Substitutions in a minibinder against Sulfoacidibacillus arginine decarboxylase

The site on this arginine decarboxylase posed a mixed chemical problem. Its helices presented nonpolar side chains among histidines, threonines and glutamates, while the adjoining loops offered acidic residues and polar backbone groups. A binder had to cover the nonpolar surface without leaving buried polar groups short of partners. All structures and binding outcomes described here were computed, and none was measured in an assay.

Target sequence: MTFIHDIQEGVRHGIELEETSSETCICSVVTHEVTMYCNTLDDTETLHREIPEIAQHALIGVIFSRVPLHSFAVSETTRGVLHGLVCAGLDVSYVTRSVSQGIREALSLYDRYSPEMEQAIHQGVQQALRDLGMKRLEDDQALDLPGYFVNQTATFGLARF

Starting binder sequence: SELERRAREILRQPIAKIIKRVKEQNRRNSGAMSEEELEQEIAQQTEFVRKALPLEIIIRFAQ

Predicted complex (target, then binder):
């Protein structure tokens, strides 16, 4: 029933349902569509492999909506994908690079990638981390690599040595 | 309402998944969190889900 391509149309449609404040709903709409798709998957390994494509479909949905593709739209899409993956049970520290890569690839596909858009991706990641109470992790986390687990955080109460 | 009830049912799965993830991560880290710390972390993550998936958005997509 729900296929990965459905994320794109669901995001486009959900944004256009908001007659008066289309940019302000991007994060919530993307979160919803990503969560619903991810909940159709039984296999976490498959979900991890699909993350860049999930992010691509989310941004393409925004691109095809009536919302102009400004930096804020890119930032909120990035934030919404991360929110949706966390709501699907994934650890945000493992997925930020894959999400960023997917957004970057979708921007490149439509000839919209730029240093400004790269900064918009970064801001979306930082806002998502703040939403999770993980803002200070940048200084305490030396590595943010795909597929690596970094111990600790006040958010999880994880021990350090 | 009926739509609110359906939306709350839809929200149950994300909440269940985040609770499972927190518990699994705690086990991977040899139970580093106490029972009290684990409950507090679960409550915090559950609240995040409610903020990230507002009922009004779920209701809009449910019909």
């Amino acid at each position: 029933m729900t296929f990965i391509h459905d994320i794109q149309e669901g995001v486009r449609h959900g944004i256009e349902l908001e007659e008066t404040s289309s940019e302000t709903c991007i994060c919530s709409v993307v979160t919803h569509e990503v969560t619903m798709y991810c909940n159709t998957l039984d296999d976490t390994e498959t979900l991890h492999r699909e993350i860049p494509e999930i992010a691509q479909h989310a941004l393409i949905g925004v691109i095809f909506s009536r919302v102009p593709l400004h930096s804020f739209a890119v930032s909120e899409t990035t934030r919404g994908v991360l929110h949706g993956l966390v709501c699907a049970g994934l650890d945000v520290s493992y997925v930020t690079r894959s999400v960023s890569q997917g957004i970057r690839e979708a921007l490149s596909l439509y000839d919209r990638y730029s240093p400004e858009m790269e900064q918009a991706i970064h801001q979306g990641v930082q806002q998502a981390l703040r939403d999770l109470g993980m803002k200070r992790l940048e200084d305490d986390q030396a590595l943010d690599l795909p597929g690596y687990f970094v111990n600790q955080t006040a958010t999880f109460g994880l021990a350090r040595f | 309402s009926e739509l609110e009830r359906r939306a709350r049912e839809i929200l149950r799965q994300p909440i269940a998944k985040i609770i499972k993830r927190v518990k699994e991560q705690n086990r991977r880290n040899s139970g580093a969190m106490s029972e009290e710390e684990l409950e507090q972390e679960i409550a915090q993550q559950t609240e995040f889900v409610r903020k990230a998936l507002p009922l009004e958005i779920i209701i809009r997509f449910a019909q």

The starting binder had 63 residues in three helices. Its first helix ran past target N39 and G89, its second placed F48 against target H83, V86 and L132, and its third reached target H32 and E18. Each variant was made from, and compared with, the current lead, initially this starting design.

(1) I18M and Q45L together increased predicted affinity. Binder I18 had only grazed target V86, whereas the longer, flexible methionine lay against target C87, A88 and G89. Binder position 45 traded a marginal contact with target L132 for one with V86. The pose shifted: binder K17 gained a hydrogen bond to the target N39 backbone and a salt bridge to D42, binder P14 moved from target T35 and C87 to M36, and binder I10 lost target M36. Better coverage by methionine was a plausible cause, but neither substitution was tested alone. This variant became the current lead.

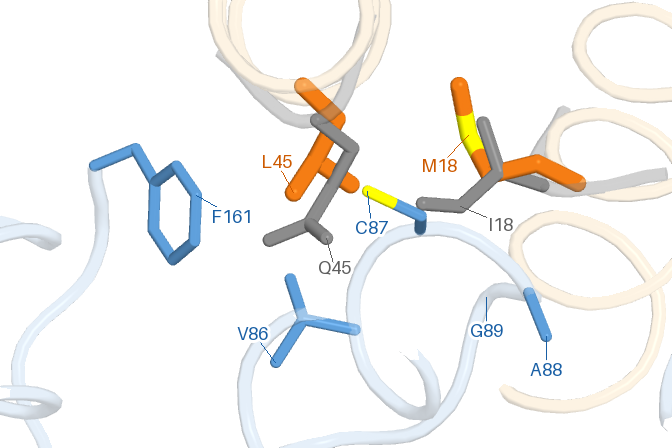
I18M and Q45L near target V86, C87, A88 and G89, with the old binder laid onto the new pose, old side chains in gray, new ones in orange and target residues in blue. Dashes in these pictures mark polar contacts in a single prediction; the description keeps to bonds found in a majority of the models.

(2) With I57L, predicted affinity increased. In the third helix, the isoleucine had touched target S28 and H32, and the leucine retained only S28, while binder R21 gained contact with target L47. These contacts did not clearly explain the gain, although leucine generally suits a helix better than the beta-branched isoleucine does. The substitution was carried forward.

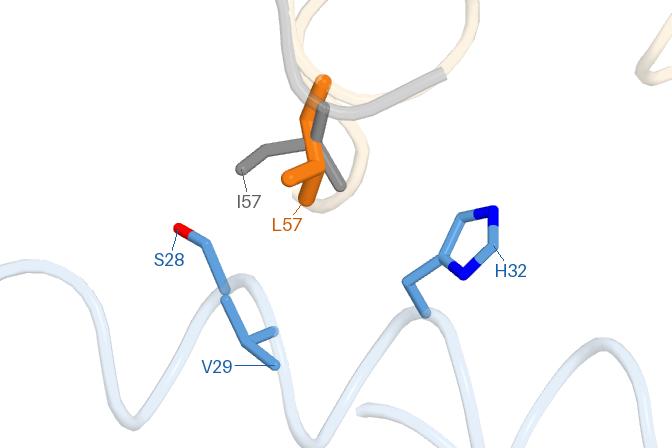
I57L beside target S28, V29 and H32.

(3) The combination K17L, E24G, E37K and L57G decreased predicted affinity sharply, and no reliable binding pose emerged. Binder K17 had hydrogen-bonded to the backbone of target N39 and L41 and paired with D42, neither of which a leucine side chain can do. The glycines removed the side chains that had bonded to target T44 and rested on S28, and may have weakened their helices. Binder E37 had no consistent partner. The loss could not be assigned to any one substitution, and the variant was dropped.

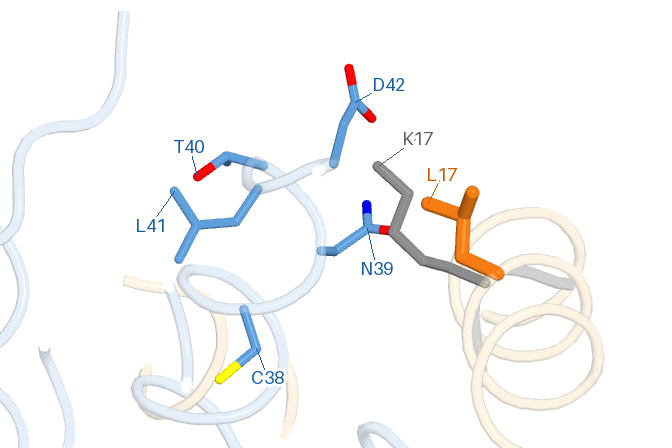
K17L laid onto the earlier design's pose, near target N39, L41 and D42.

(4) M33L left predicted affinity essentially unchanged. This residue, in the binder loop after the first helix, exchanged contact with target A159 for contact with F156. One nonpolar contact apparently served as well as the other, and M33 was retained.

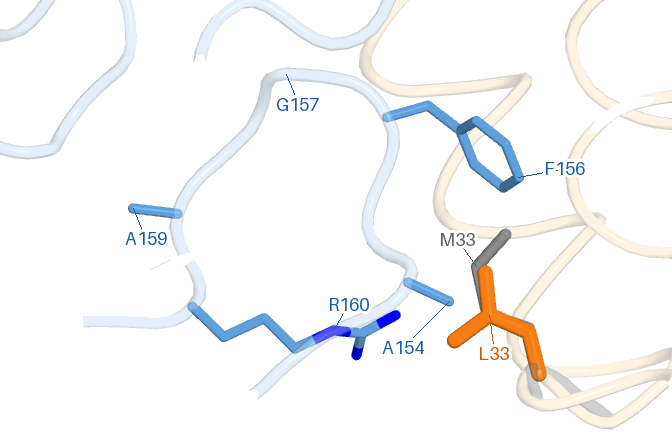
M33L near target F156 and A159.

(5) Predicted affinity also held steady with N29D. Binder N29, late in the first helix, had brushed target Y94, and the aspartate formed a hydrogen bond to it. Such a bond may gain little over the bonds both groups would otherwise make with water. The current lead was kept.

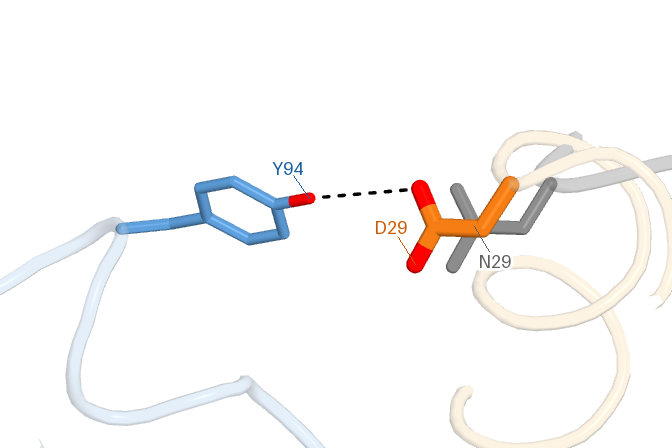
N29D beside target Y94.

(6) E47A made no appreciable difference to predicted affinity. Neither side chain at this position in the binder's second helix touched the target consistently, and a new contact between binder Q25 and target Y148 brought no evident benefit. The substitution was not adopted.

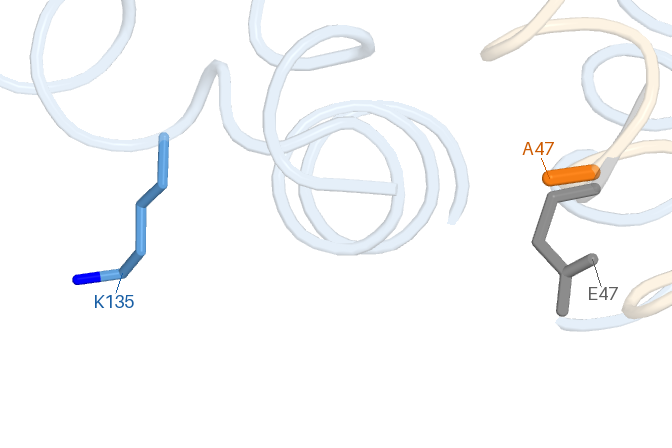
E47A with target K135.

(7) When L11Q, N29D, Q40E and E47A were combined, predicted affinity stayed about level. Binder position 11 lost its faint contact with target M36, positions 40 and 47 remained unengaged, and D29 did not reproduce its bond to target Y94. Elsewhere, binder I10 regained target M36, binder L57 reached target H32, and binder P14 moved from target M36 and N39 to T35. The substituted positions appeared peripheral, and the current lead stood.

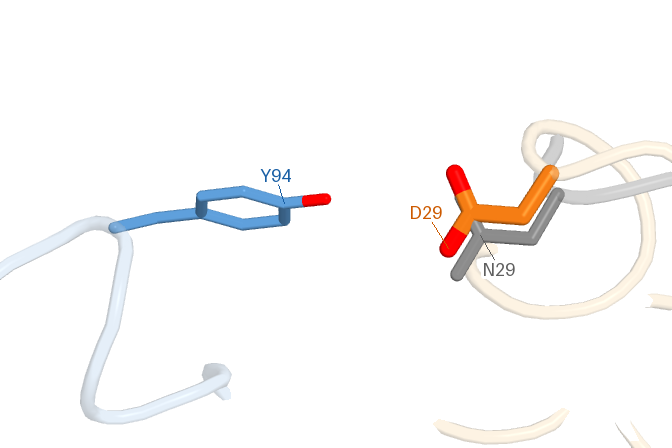
N29D, as modelled in this variant, with target Y94.

(8) M18Y, Q25V, R28H and R60L produced a large decrease in predicted affinity, leaving the binder's placement uncertain. The rigid tyrosine ring may not have fitted where binder M18 had lain along target C87, A88 and G89. Binder R60 had rested on target L17 and formed a salt bridge with E18, and leucine could not supply that charge. Binder Q25 and R28 had been only marginally engaged, so positions 18 and 60 were the likelier, though unproven, causes. The set was rejected.

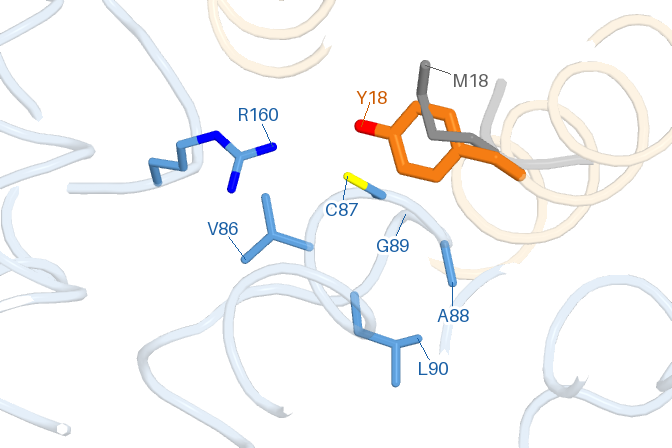
M18Y laid onto the earlier design's pose, near target C87, A88 and G89.

(9) Predicted affinity decreased steeply with E47Q and I58Q. Binder position 47 again made no consistent contact. In the third helix, binder I58 had lightly touched target H32 and M36, and glutamine kept only the former. Binder P14 also lost target N39, and binder K17 lost its bond to the target L41 backbone. Because position 47 had tolerated alanine, I58Q was the more probable cause, perhaps because a polar side chain disturbed the binder's own packing. Neither substitution was kept.

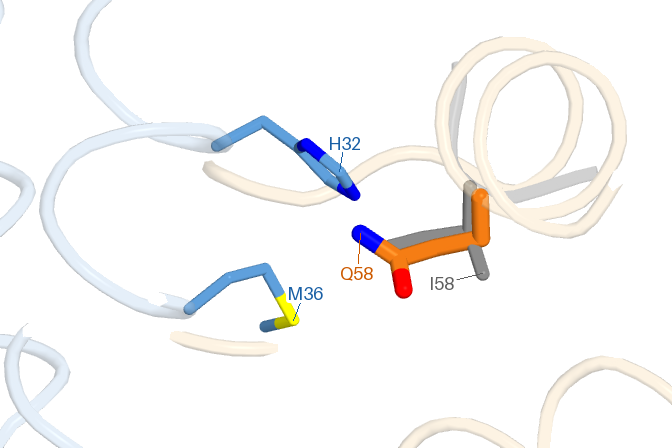
I58Q near target H32 and M36.

(10) The pair R21K and L45I greatly decreased predicted affinity, and the complex could not be modelled with confidence. Binder R21 had hydrogen-bonded to the backbone of target C38, L41 and A88 while lying against L47 and G89. Lysine keeps the charge but lacks the broad guanidinium group that can reach several carbonyls at once. Binder L45 had only skimmed target V86, although an effect of isoleucine on the second helix was not excluded. The current lead remained.

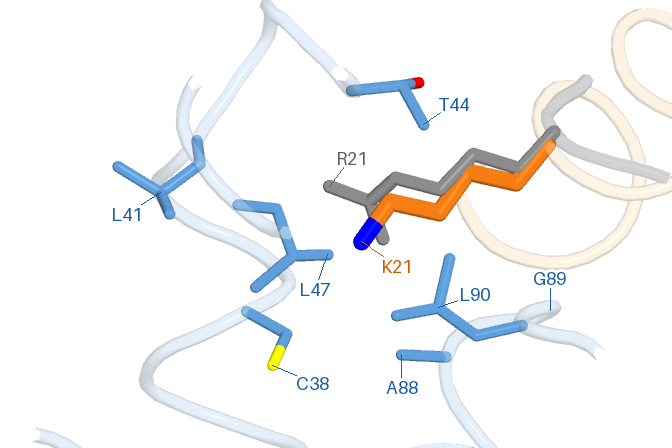
R21K laid onto the earlier design's pose, among target C38, L41, L47, A88 and G89.

(11) E24H had little effect on predicted affinity. The hydrogen bond from binder E24 to target T44 disappeared, histidine found no lasting partner, and binder R21 lost its contacts with target L47 and G89 while keeping its backbone bonds. The T44 bond therefore seemed dispensable. The glutamate was retained.

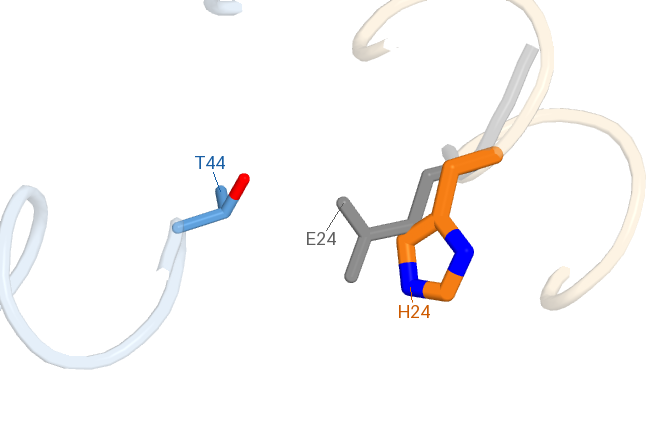
E24H near target T44.

(12) After E37L, predicted affinity was much the same. Neither residue at this position in the binder's second helix engaged the target steadily, so the added nonpolar surface apparently had nothing to cover. The substitution was set aside.

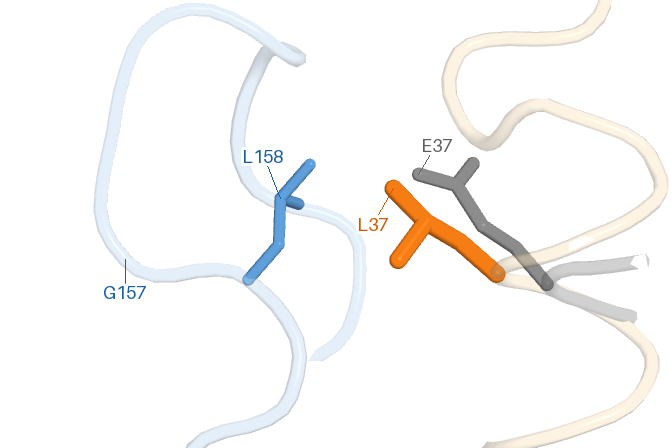
E37L with target G157 and L158.

(13) Q13F alone decreased predicted affinity markedly. Both side chains, in the binder's first helix, made only slight contact with target N39, and the neighboring binder P14 lost its contact with that residue. An aromatic ring may have been a poor neighbor for the asparagine's polar amide, but the contacts did not account for so large a loss. Q13 was kept.

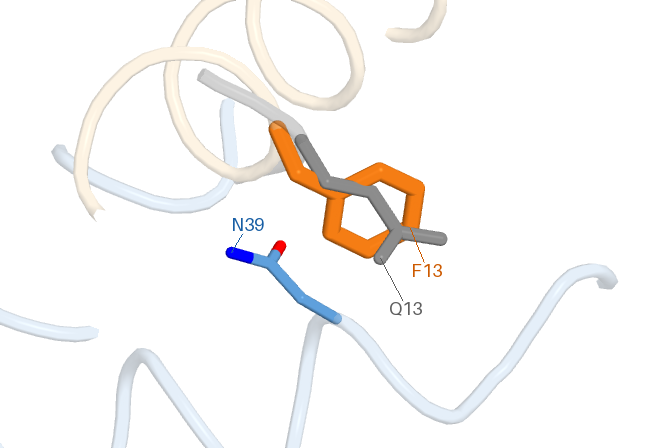
Q13F beside target N39.

(14) R21H with V22T led to a large decrease in predicted affinity and gave no dependable pose. Histidine, shorter and mostly neutral, was unlikely to reproduce the bonds from binder R21 to the backbone of target C38, L41 and A88. Threonine introduced a hydroxyl where binder V22 had rested on target G89. The result agreed with variant 10 in suggesting a need for arginine, although both variants carried a second substitution. This one was also discarded.

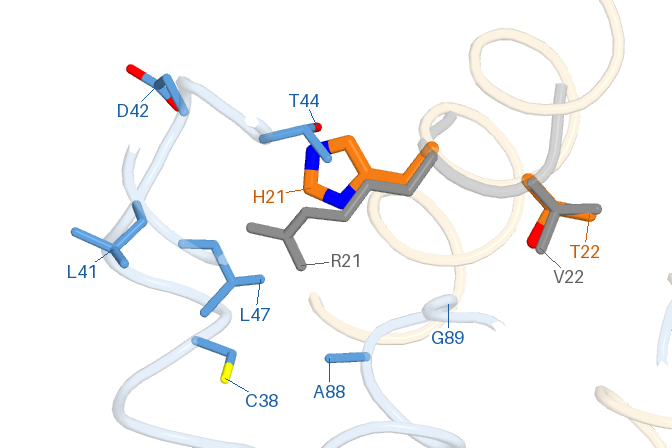
R21H and V22T laid onto the earlier design's pose, near target C38, L41, A88 and G89.

(15) With P14V, E41K, V49I and K51S, predicted affinity increased. Binder P14 had touched target M36 and N39, whereas valine settled against T35 and restored a backbone NH within the first helix. The larger binder I49 kept the contact with target C87, and position 51 stayed unengaged. Binder position 41 gave up its contact with target L158 and its salt bridge to R160, leaving the lysine just within reach of target D91. In the shifted pose, binder I10 met target M36 and binder L57 met target H32, while binder M18 lost target C87. Improved nonpolar fit may have outweighed the lost salt bridge, but no substitution was isolated. All four entered the current lead.

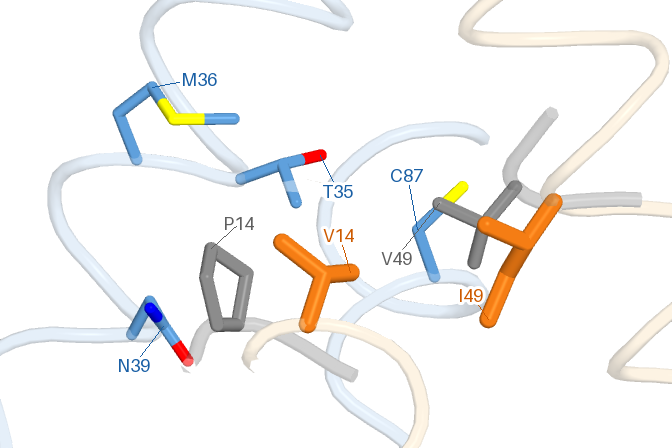
P14V and V49I near target T35, M36, N39 and C87.

(16) V14A and L53S strongly decreased predicted affinity, with no well-defined pose remaining. Binder V14 had covered target T35, and L53, in the binder loop before the third helix, had covered target T31, H32 and T35. Both replacements were smaller and serine was polar, so together they probably left this patch poorly filled. The pair was not carried forward.

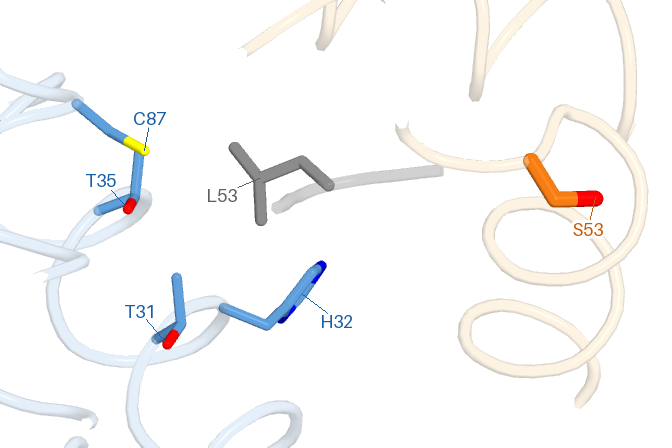
L53S laid onto the earlier design's pose, near target T31, H32 and T35.

The best design was variant 15, which carried P14V, I18M, E41K, Q45L, V49I, K51S and I57L. Its interface was modelled with confidence, and its predicted affinity showed a large increase over the start.

Final binder sequence: SELERRAREILRQVIAKMIKRVKEQNRRNSGAMSEEELEQKIAQLTEFIRSALPLELIIRFAQ

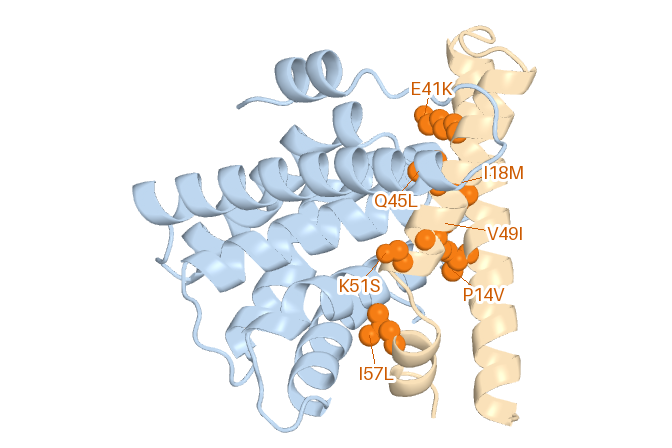
The final complex, with the target in pale blue, the binder in pale orange and side chains that differ from the start as orange spheres.

The predictions favored a binder that combined positively charged anchors with close nonpolar packing, although much of the evidence came from grouped substitutions. Binder R21 and K17 supplied hydrogen bonds to the target backbone around C38 to L41, with R21 also reaching target A88 and K17 pairing with target D42. Binder R60 paired with target E18. Aliphatic side chains suited binder positions 14 and 53 over target T35, 18 and 22 over target G89, 49 against target C87, and 57, preferably leucine, against target S28 and H32. Binder F48, on target H83, V86, C87 and L132, and F61, on target G14, V29, H32 and E33, provided broad aromatic contacts but were never varied.

Substitutions at binder positions 24, 29, 33, 37 and 47 offered no predicted gain on their own. The predictions disfavored phenylalanine at binder position 13, as well as combinations that replaced K17, R21 or R60, put tyrosine at 18, shrank the side chains at 14, 53 or 57, or made position 58 polar.